Designing a minibinder against a zinc ribbon protein

A phenylalanine on the target's first helix, surrounded by leucines, a methionine and charged residues, is the landmark of this site. The target is a C4-type zinc ribbon domain-containing protein from Candidatus Glassbacteria, possibly just one domain of it.

Target sequence: MHESQLRLLMFLQDLLFLQKEMQDFQVVEKYEEMGFPLDRKEKIEEAIREVTEQLDRDLYHRFQQLAKKYDRPMAPVKKGVCYGCFVAAPTGSKLITQHKDIIEFCNHCGRILYRTD

The binder has 70 residues and two helices, and starts as: QKTEVLKELLEILQNQQKWMEKKMKKLEEKAKNNSGPEKEIIAKRYARAKKFYNRFKSIAESAIFYLEEQ

In silico complex, binder last:
């Protein structure tokens, strides 16, 4: 049983978001004020590299292109709506990874779609 | 080793989850002992702490799934 590429991407997106927050010293002060020491930047970078190595090359390339446009390259679909652009999101194009995962993109904004159910 | 990095991150995240749980419990107790505008201020702090907690919980769950595939 292989790792879901969609789950790996969701993990990567969360790691990148955490990495970005750790670069903002005002956000770091808020986390530390709540008792959370965010001094593990190197561990997050290492985790990002490790997860990236497990991703399908074509999928990772598309994720990177979306990341140039959007802070969140992935978006949930709820009640038929893409929560990245808030347009009713009929499934547009699909990508089949080398691991046979089927990845769907929003027809309007191009974000990588996932279900939260 | 690549899995060692993720194991260390998971441990860090799980320790922070425990710390956040303690903080949220203290905020709940403080809210019970207050009323009016002060209680609303404490409730907003609790809601923010819960958002951070849920994010770290989600990241930790993803790391567990990844480590189980290794």
């Amino acid at each position: 049983m292989h790792e879901s590429q969609l789950r790996l991407l969701m993990f990567l997106q969360d790691l990148l978001f955490l990495q970005k927050e750790m670069q903002d010293f005002q956000v770091v002060e808020k986390y530390e004020e709540m008792g959370f020491p965010l001094d593990r930047k190197e561990k997050i970078e290492e985790a990002i590299r490790e997860v990236t190595e497990q991703l399908d090359r074509d999928l990772y390339h598309r994720f990177q292109q979306l990341a140039k446009k959007y802070d969140r390259p992935m978006a949930p679909v709820k009640k038929g709506v893409c929560y990245g652009c808030f347009v009713a999101a009929p499934t547009g194009s699909k990508l089949i990874t080398q691991h046979k995962d089927i990845i769907e993109f929003c027809n309007h904004c191009g974000r990588i779609l996932y279900r939260t159910d | 080793q690549k899995t060692e990095v993720l194991k260390e991150l998971l441990e860090i995240l799980q320790n922070q989850q425990k710390w956040m749980e303690k903080k949220m419990k203290k905020l709940e107790e403080k809210a019970k002992n207050n009323s009016g505008p002060e209680k609303e201020i404490i409730a907003k702090r609790y809601a923010r702490a819960k958002k951070f907690y849920n994010r770290f919980k989600s990241i930790a769950e993803s790391a567990i799934f990844y480590l189980e595939e290794q």

Every structure here, and every gain, loss or tie, is a computed estimate rather than a measurement. Each step edits the binder and is compared with the reference, the best design so far. The first reference is the starting design, which has no reliably modelled position on the target.

Step 1. Ile12→Val shortens a side chain in the binder's first helix, with no known contacts. Is it worth prioritizing? Prediction: not particularly; binding is about the same. The placement stays uncertain, and the reference stands.

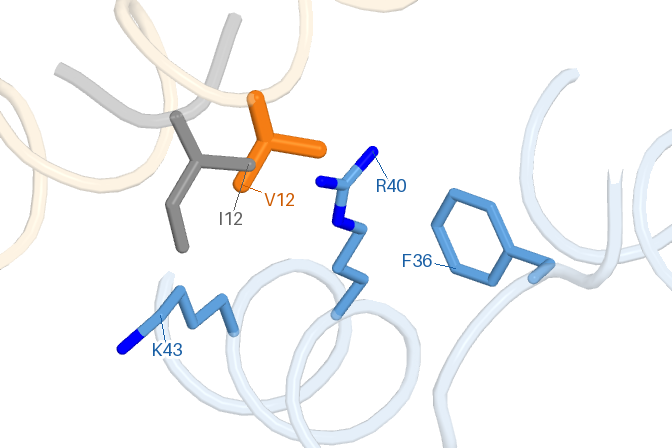
Ile12→Val with target Phe36, Arg40 and Lys43, showing the old side chain in gray, the new one in orange and target residues in blue. In every panel, a dashed line is a polar contact in that particular model; the text counts only contacts that most of the models share.

Step 2. Leu6→Ala, Glu8→Leu and Leu9→Lys alter three first-helix residues whose partners are unknown. Do they affect binding? Prediction: they seem to; it weakens. No dependable pose emerges. Losing two leucines may cost hydrophobic surface, but no single edit can be blamed.

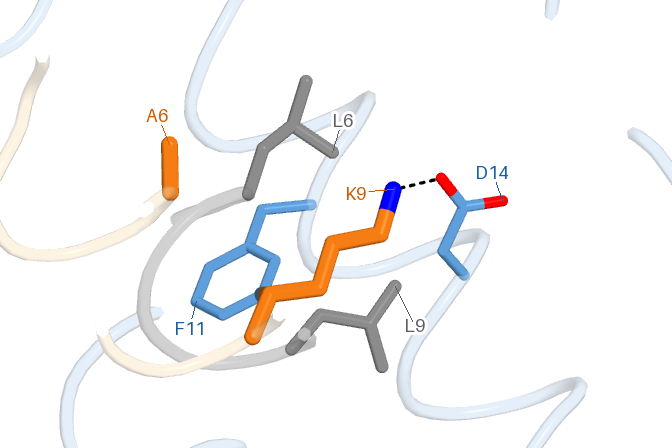
Leu9→Lys and Leu6→Ala with target Phe11 and Asp14, the old binder laid onto the new pose.

Step 3. Thr3→Glu, Val5→Leu and Ile12→Lys add two charges and a larger hydrophobic group to the same unplaced helix. How does binding fare? Prediction: it is impaired. The pose remains unsettled, so contacts offer no explanation.

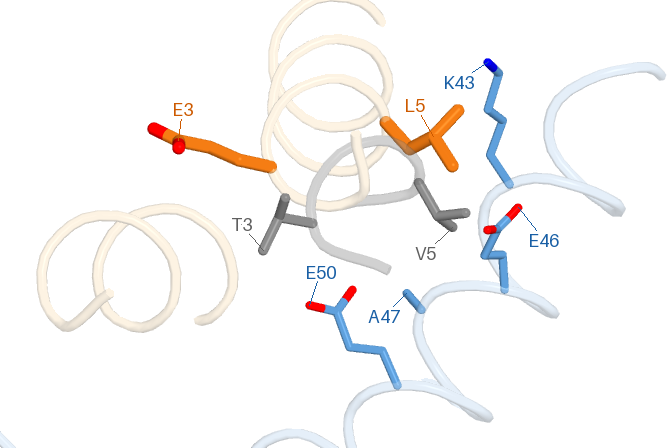
Val5→Leu and Thr3→Glu with target Lys43, Glu46, Ala47 and Glu50.

Step 4. Val5→Arg replaces a small first-helix residue, still without assigned contacts, with a long positive one. Should it be a priority? Prediction: no; binding falls. There is again no trustworthy pose to show why.

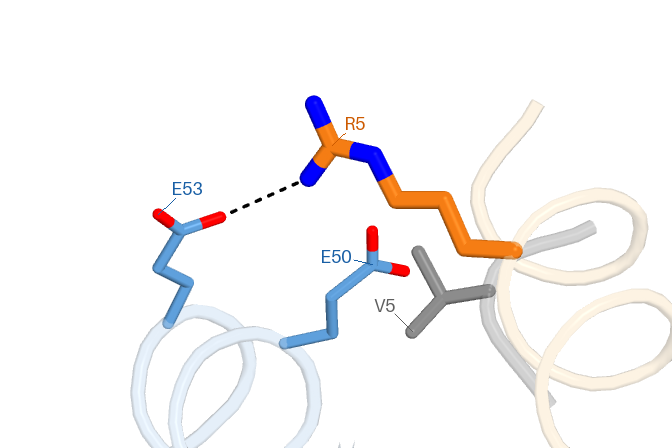
Val5→Arg with target Glu50 and Glu53, the old binder laid onto the new pose.

Step 5. Glu8→Tyr trades a first-helix acid, its partners unknown, for an aromatic ring. Does that matter? Prediction: apparently so; binding weakens. The binder remains unplaced, though this lone edit suggests that the negative charge is useful.

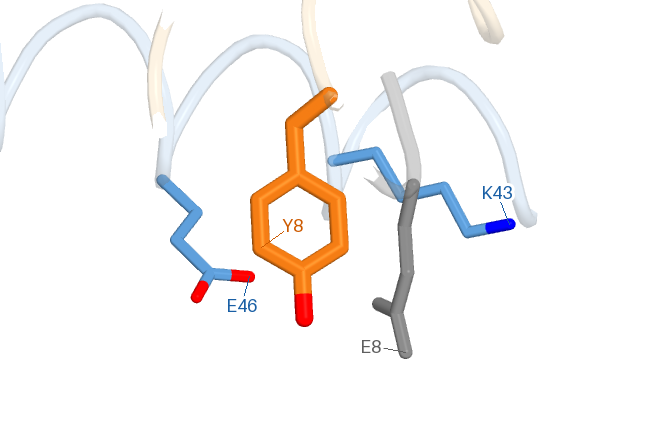
Glu8→Tyr with target Lys43 and Glu46.

Step 6. Leu6→Arg and Trp19→Asn make the first helix more polar, while Ile59→Trp adds bulk to the second. None of the old residues has established contacts. What is the outcome? Prediction: impaired binding. With three edits and an uncertain pose, the cause stays open.

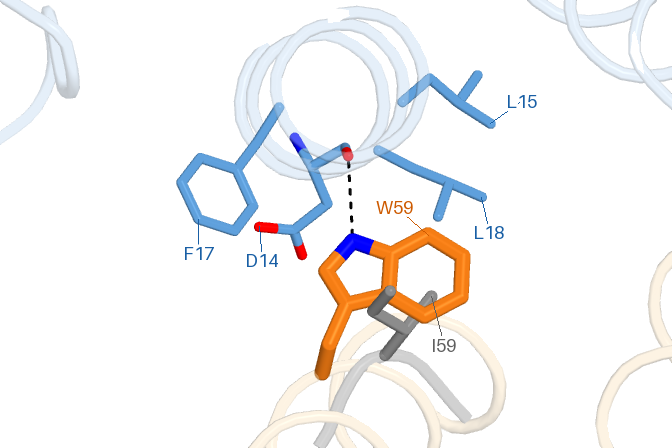
Ile59→Trp with target Asp14, Leu15, Phe17 and Leu18, the old binder laid onto the new pose.

Step 7. Ile59→Val removes one methyl group from the second helix, where the isoleucine has no defined partner. Should it be prioritized? Prediction: yes; binding rises. A credible pose appears, with Val59 against target Asp14 and Leu18. The smaller side chain probably lets the helices sit closer. This design becomes the reference.

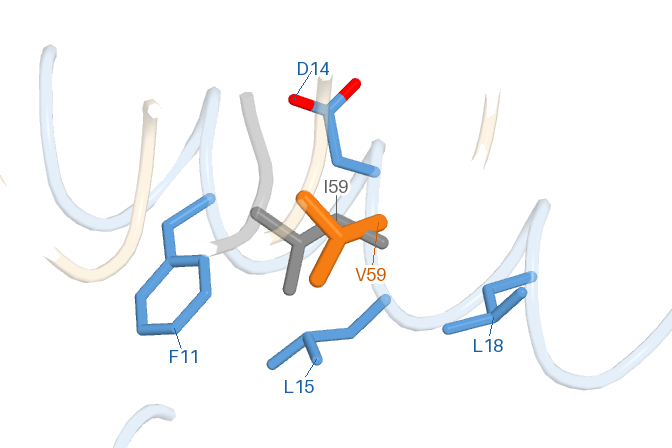
Ile59→Val with target Phe11, Asp14, Leu15 and Leu18.

Step 8. Arg55→Tyr changes a second-helix arginine that forms salt bridges with target Asp14 and Glu21 and lies against Phe17 and Leu18, near the like-charged Arg72. Does binding respond? Prediction: it seems to; it weakens. The pose becomes unreliable. Tyrosine cannot pair with two acids as arginine does, which likely outweighs any relief from repulsion.

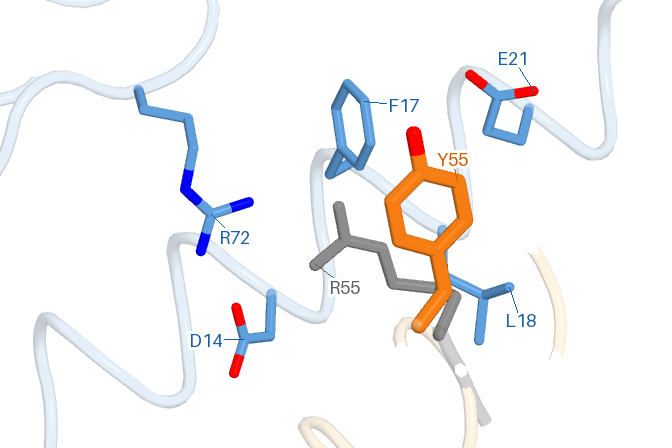
Arg55→Tyr with target Asp14, Phe17, Leu18, Glu21 and Arg72.

Step 9. Lys2→His alters the binder's N-terminal loop, where lysine touches target Glu50 and pairs with Glu53. What happens to binding? Prediction: it is essentially unchanged. His2 meets target Glu50 and Gln54 without the salt bridge, suggesting that this peripheral pair is dispensable. The reference keeps lysine.

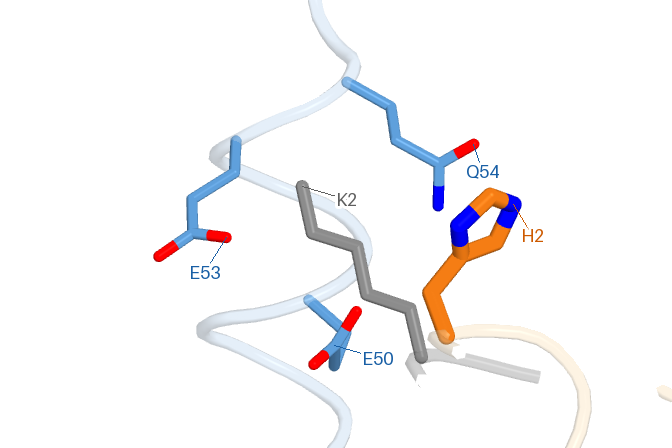
Lys2→His with target Glu50, Glu53 and Gln54.

Step 10. Ala63→Phe enlarges a second-helix residue resting on target Phe11. Is this one to make first? Prediction: no; binding falls. The binder loses its defined placement, probably because a ring cannot fit where a methyl group already reaches the target.

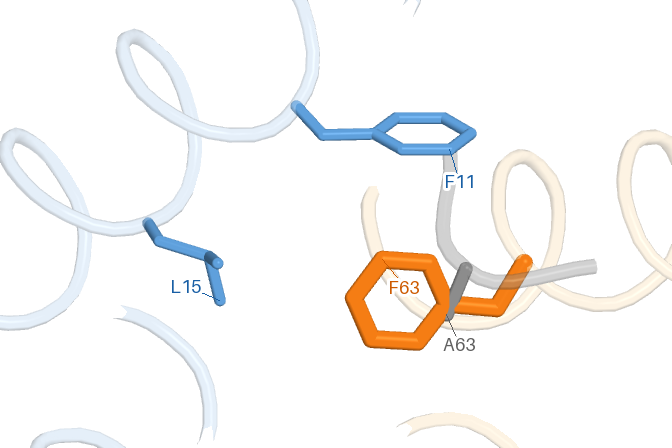
Ala63→Phe with target Phe11 and Leu15.

Step 11. Glu8→Lys, Lys51→Val and Ser62→Tyr span both helices. Glu8 forms a salt bridge with target Lys43, Lys51 grazes target Glu21, and Ser62 touches target Phe11 and hydrogen-bonds to Asp14. Do the edits affect binding? Prediction: they seem to; it weakens sharply. No reliable pose survives. Charge reversal beside target Lys43 would fit the loss in step 5, but crowding by Tyr62 is also possible.

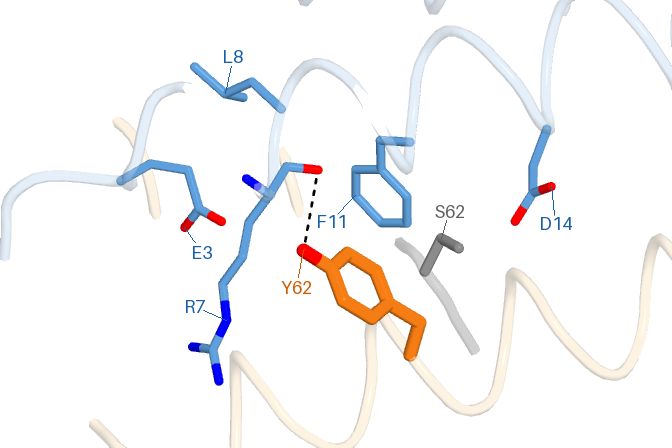
Ser62→Tyr with target Glu3, Arg7, Leu8, Phe11 and Asp14.

Step 12. Gln1→Leu makes the binder's first residue, which has no lasting target contact, hydrophobic. How does binding turn out? Prediction: it improves. Leu1 settles against target Leu8, Phe11, Glu50 and Val51, plausibly covering a hydrophobic patch. Binder Lys2 gains a salt bridge to target Glu50, while binder Leu6, Met20 and Ala63 each lose a contact. This is the new reference.

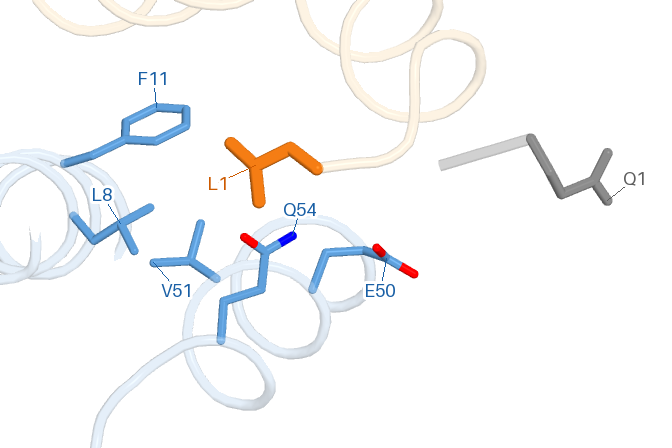
Gln1→Leu with target Leu8, Phe11, Glu50, Val51 and Gln54, the old binder laid onto the new pose.

Step 13. Leu9→Ala trims a first-helix residue lying against target Phe11 and Ala47. Does it deserve priority? Prediction: no; binding falls steeply. The pose is no longer dependable. Leucine likely fills the space between two target helices, a job suited to neither alanine nor the lysine of step 2.

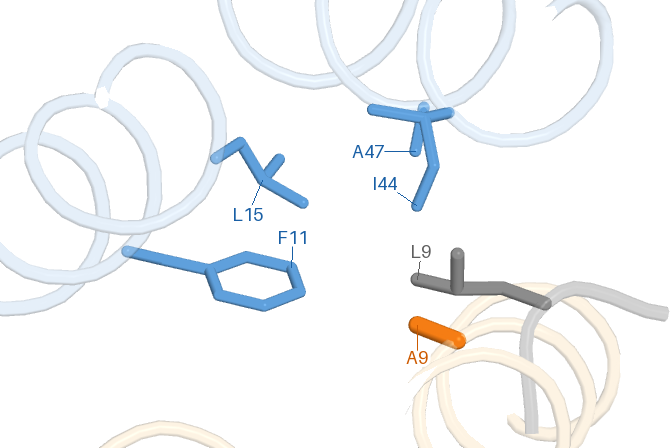
Leu9→Ala with target Phe11, Leu15, Ile44 and Ala47.

Step 14. Lys23→Ile in the first helix joins Arg45→Asn and Ser62→His in the second. Of the old residues, only Ser62 steadily touches the target, at Phe11. Is binding affected? Prediction: it seems so; it improves. Ile23 reaches target Met34, Asn45 brushes Tyr31, and His62 spreads over Met10, Phe11 and Asp14. Histidine may suit this mixed hydrophobic and acidic patch, though the credit cannot be divided. All three edits enter the reference.

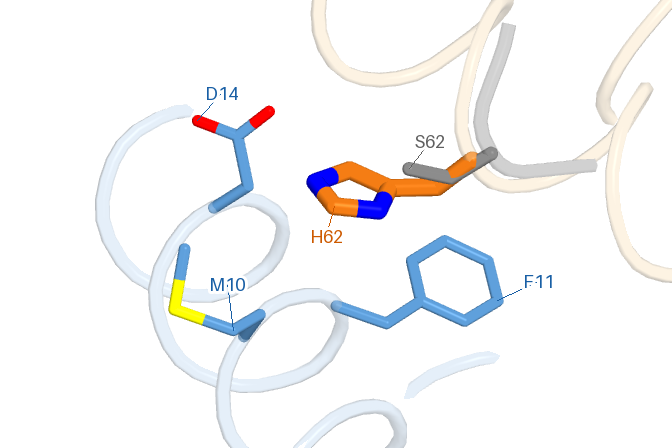
Ser62→His with target Met10, Phe11 and Asp14.

Step 15. Leu6→Met in the first helix comes with Arg48→Leu and Tyr66→Trp in the second. Leu6 touches target Phe11; Arg48 skims target Asp24, Val27 and Tyr31; Tyr66 lies against target Glu3, Arg7, Leu8 and Phe11. What is the result? Prediction: improved binding. Met6 spans target Phe11 and Ala47, and Leu48 meets Val28. Trp66 contacts target Phe11, Glu50 and Gln54, hydrogen-bonding to the last, while binder Leu1 lets go of Phe11, Glu50 and Val51. Closer hydrophobic packing may explain the joint gain, and all three edits are kept.

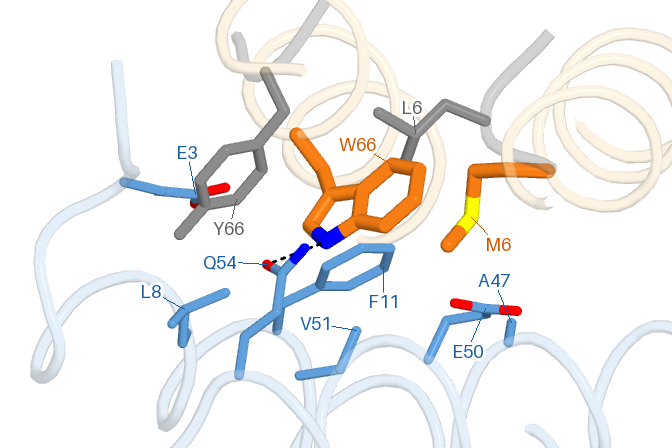
Tyr66→Trp and Leu6→Met with target Glu3, Leu8, Phe11, Ala47, Glu50, Val51 and Gln54.

Step 16. Met20→Leu in the first helix accompanies Ile41→Glu and Phe65→Arg in the second. Met20 touches target Phe25, Ile41 has no steady partner, and Phe65 rests on target Arg7. Should this set be prioritized? Prediction: no; binding falls. Leu20 contacts target Phe36 instead, Glu41 makes no lasting contact, and Arg65 puts a positive charge beside target Arg7. Binder Val5, Leu9 and Gln16 also lose contacts. Repulsion and looser packing could both contribute.

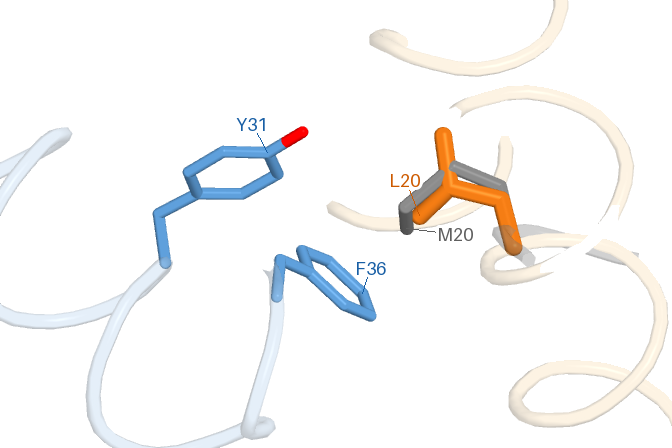
Met20→Leu with target Tyr31 and Phe36, the old binder laid onto the new pose.

The best design is therefore that of step 15, with a confidently modelled interface and far better predicted binding than the start. It carries Gln1→Leu, Leu6→Met, Lys23→Ile, Arg45→Asn, Arg48→Leu, Ile59→Val, Ser62→His and Tyr66→Trp.

Final sequence: LKTEVMKELLEILQNQQKWMEKIMKKLEEKAKNNSGPEKEIIAKNYALAKKFYNRFKSVAEHAIFWLEEQ

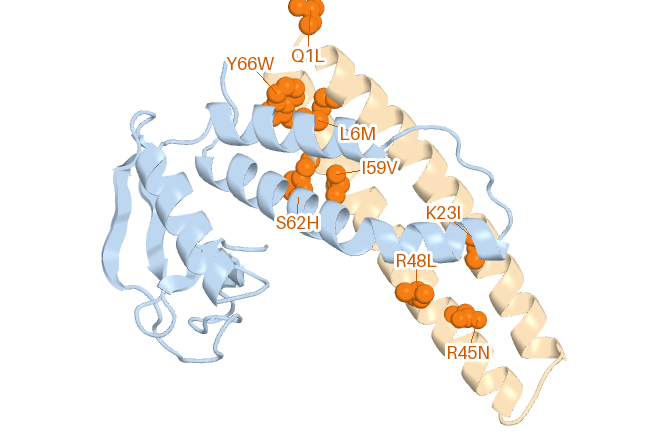
The final complex, with the target pale blue, the binder pale orange and side chains that differ from the start as orange spheres.

What does this target want? The predictions favor surrounding its Phe11 with binder Met6, His62, Ala63 and Trp66. They favor a leucine at binder position 9, finally against target Lys43 and Ile44, and small side chains at 59 and 63. Further along, binder Ile12, Trp19, Met20, Ile23, Leu48, Phe52 and Phe56 cover a largely hydrophobic surface that includes target Phe25, Val28, Met34 and Phe36, although their separate contributions remain uncertain.

The predictions also favor matched charges: arginine at binder position 55 for target Asp14 and Glu21, and glutamate at 8 for target Lys43. They argue against shrinking binder Leu9, putting a bulky ring at 63, placing arginine at 5 or giving up either charge pairing, and, more tentatively, against a positive charge facing target Arg7.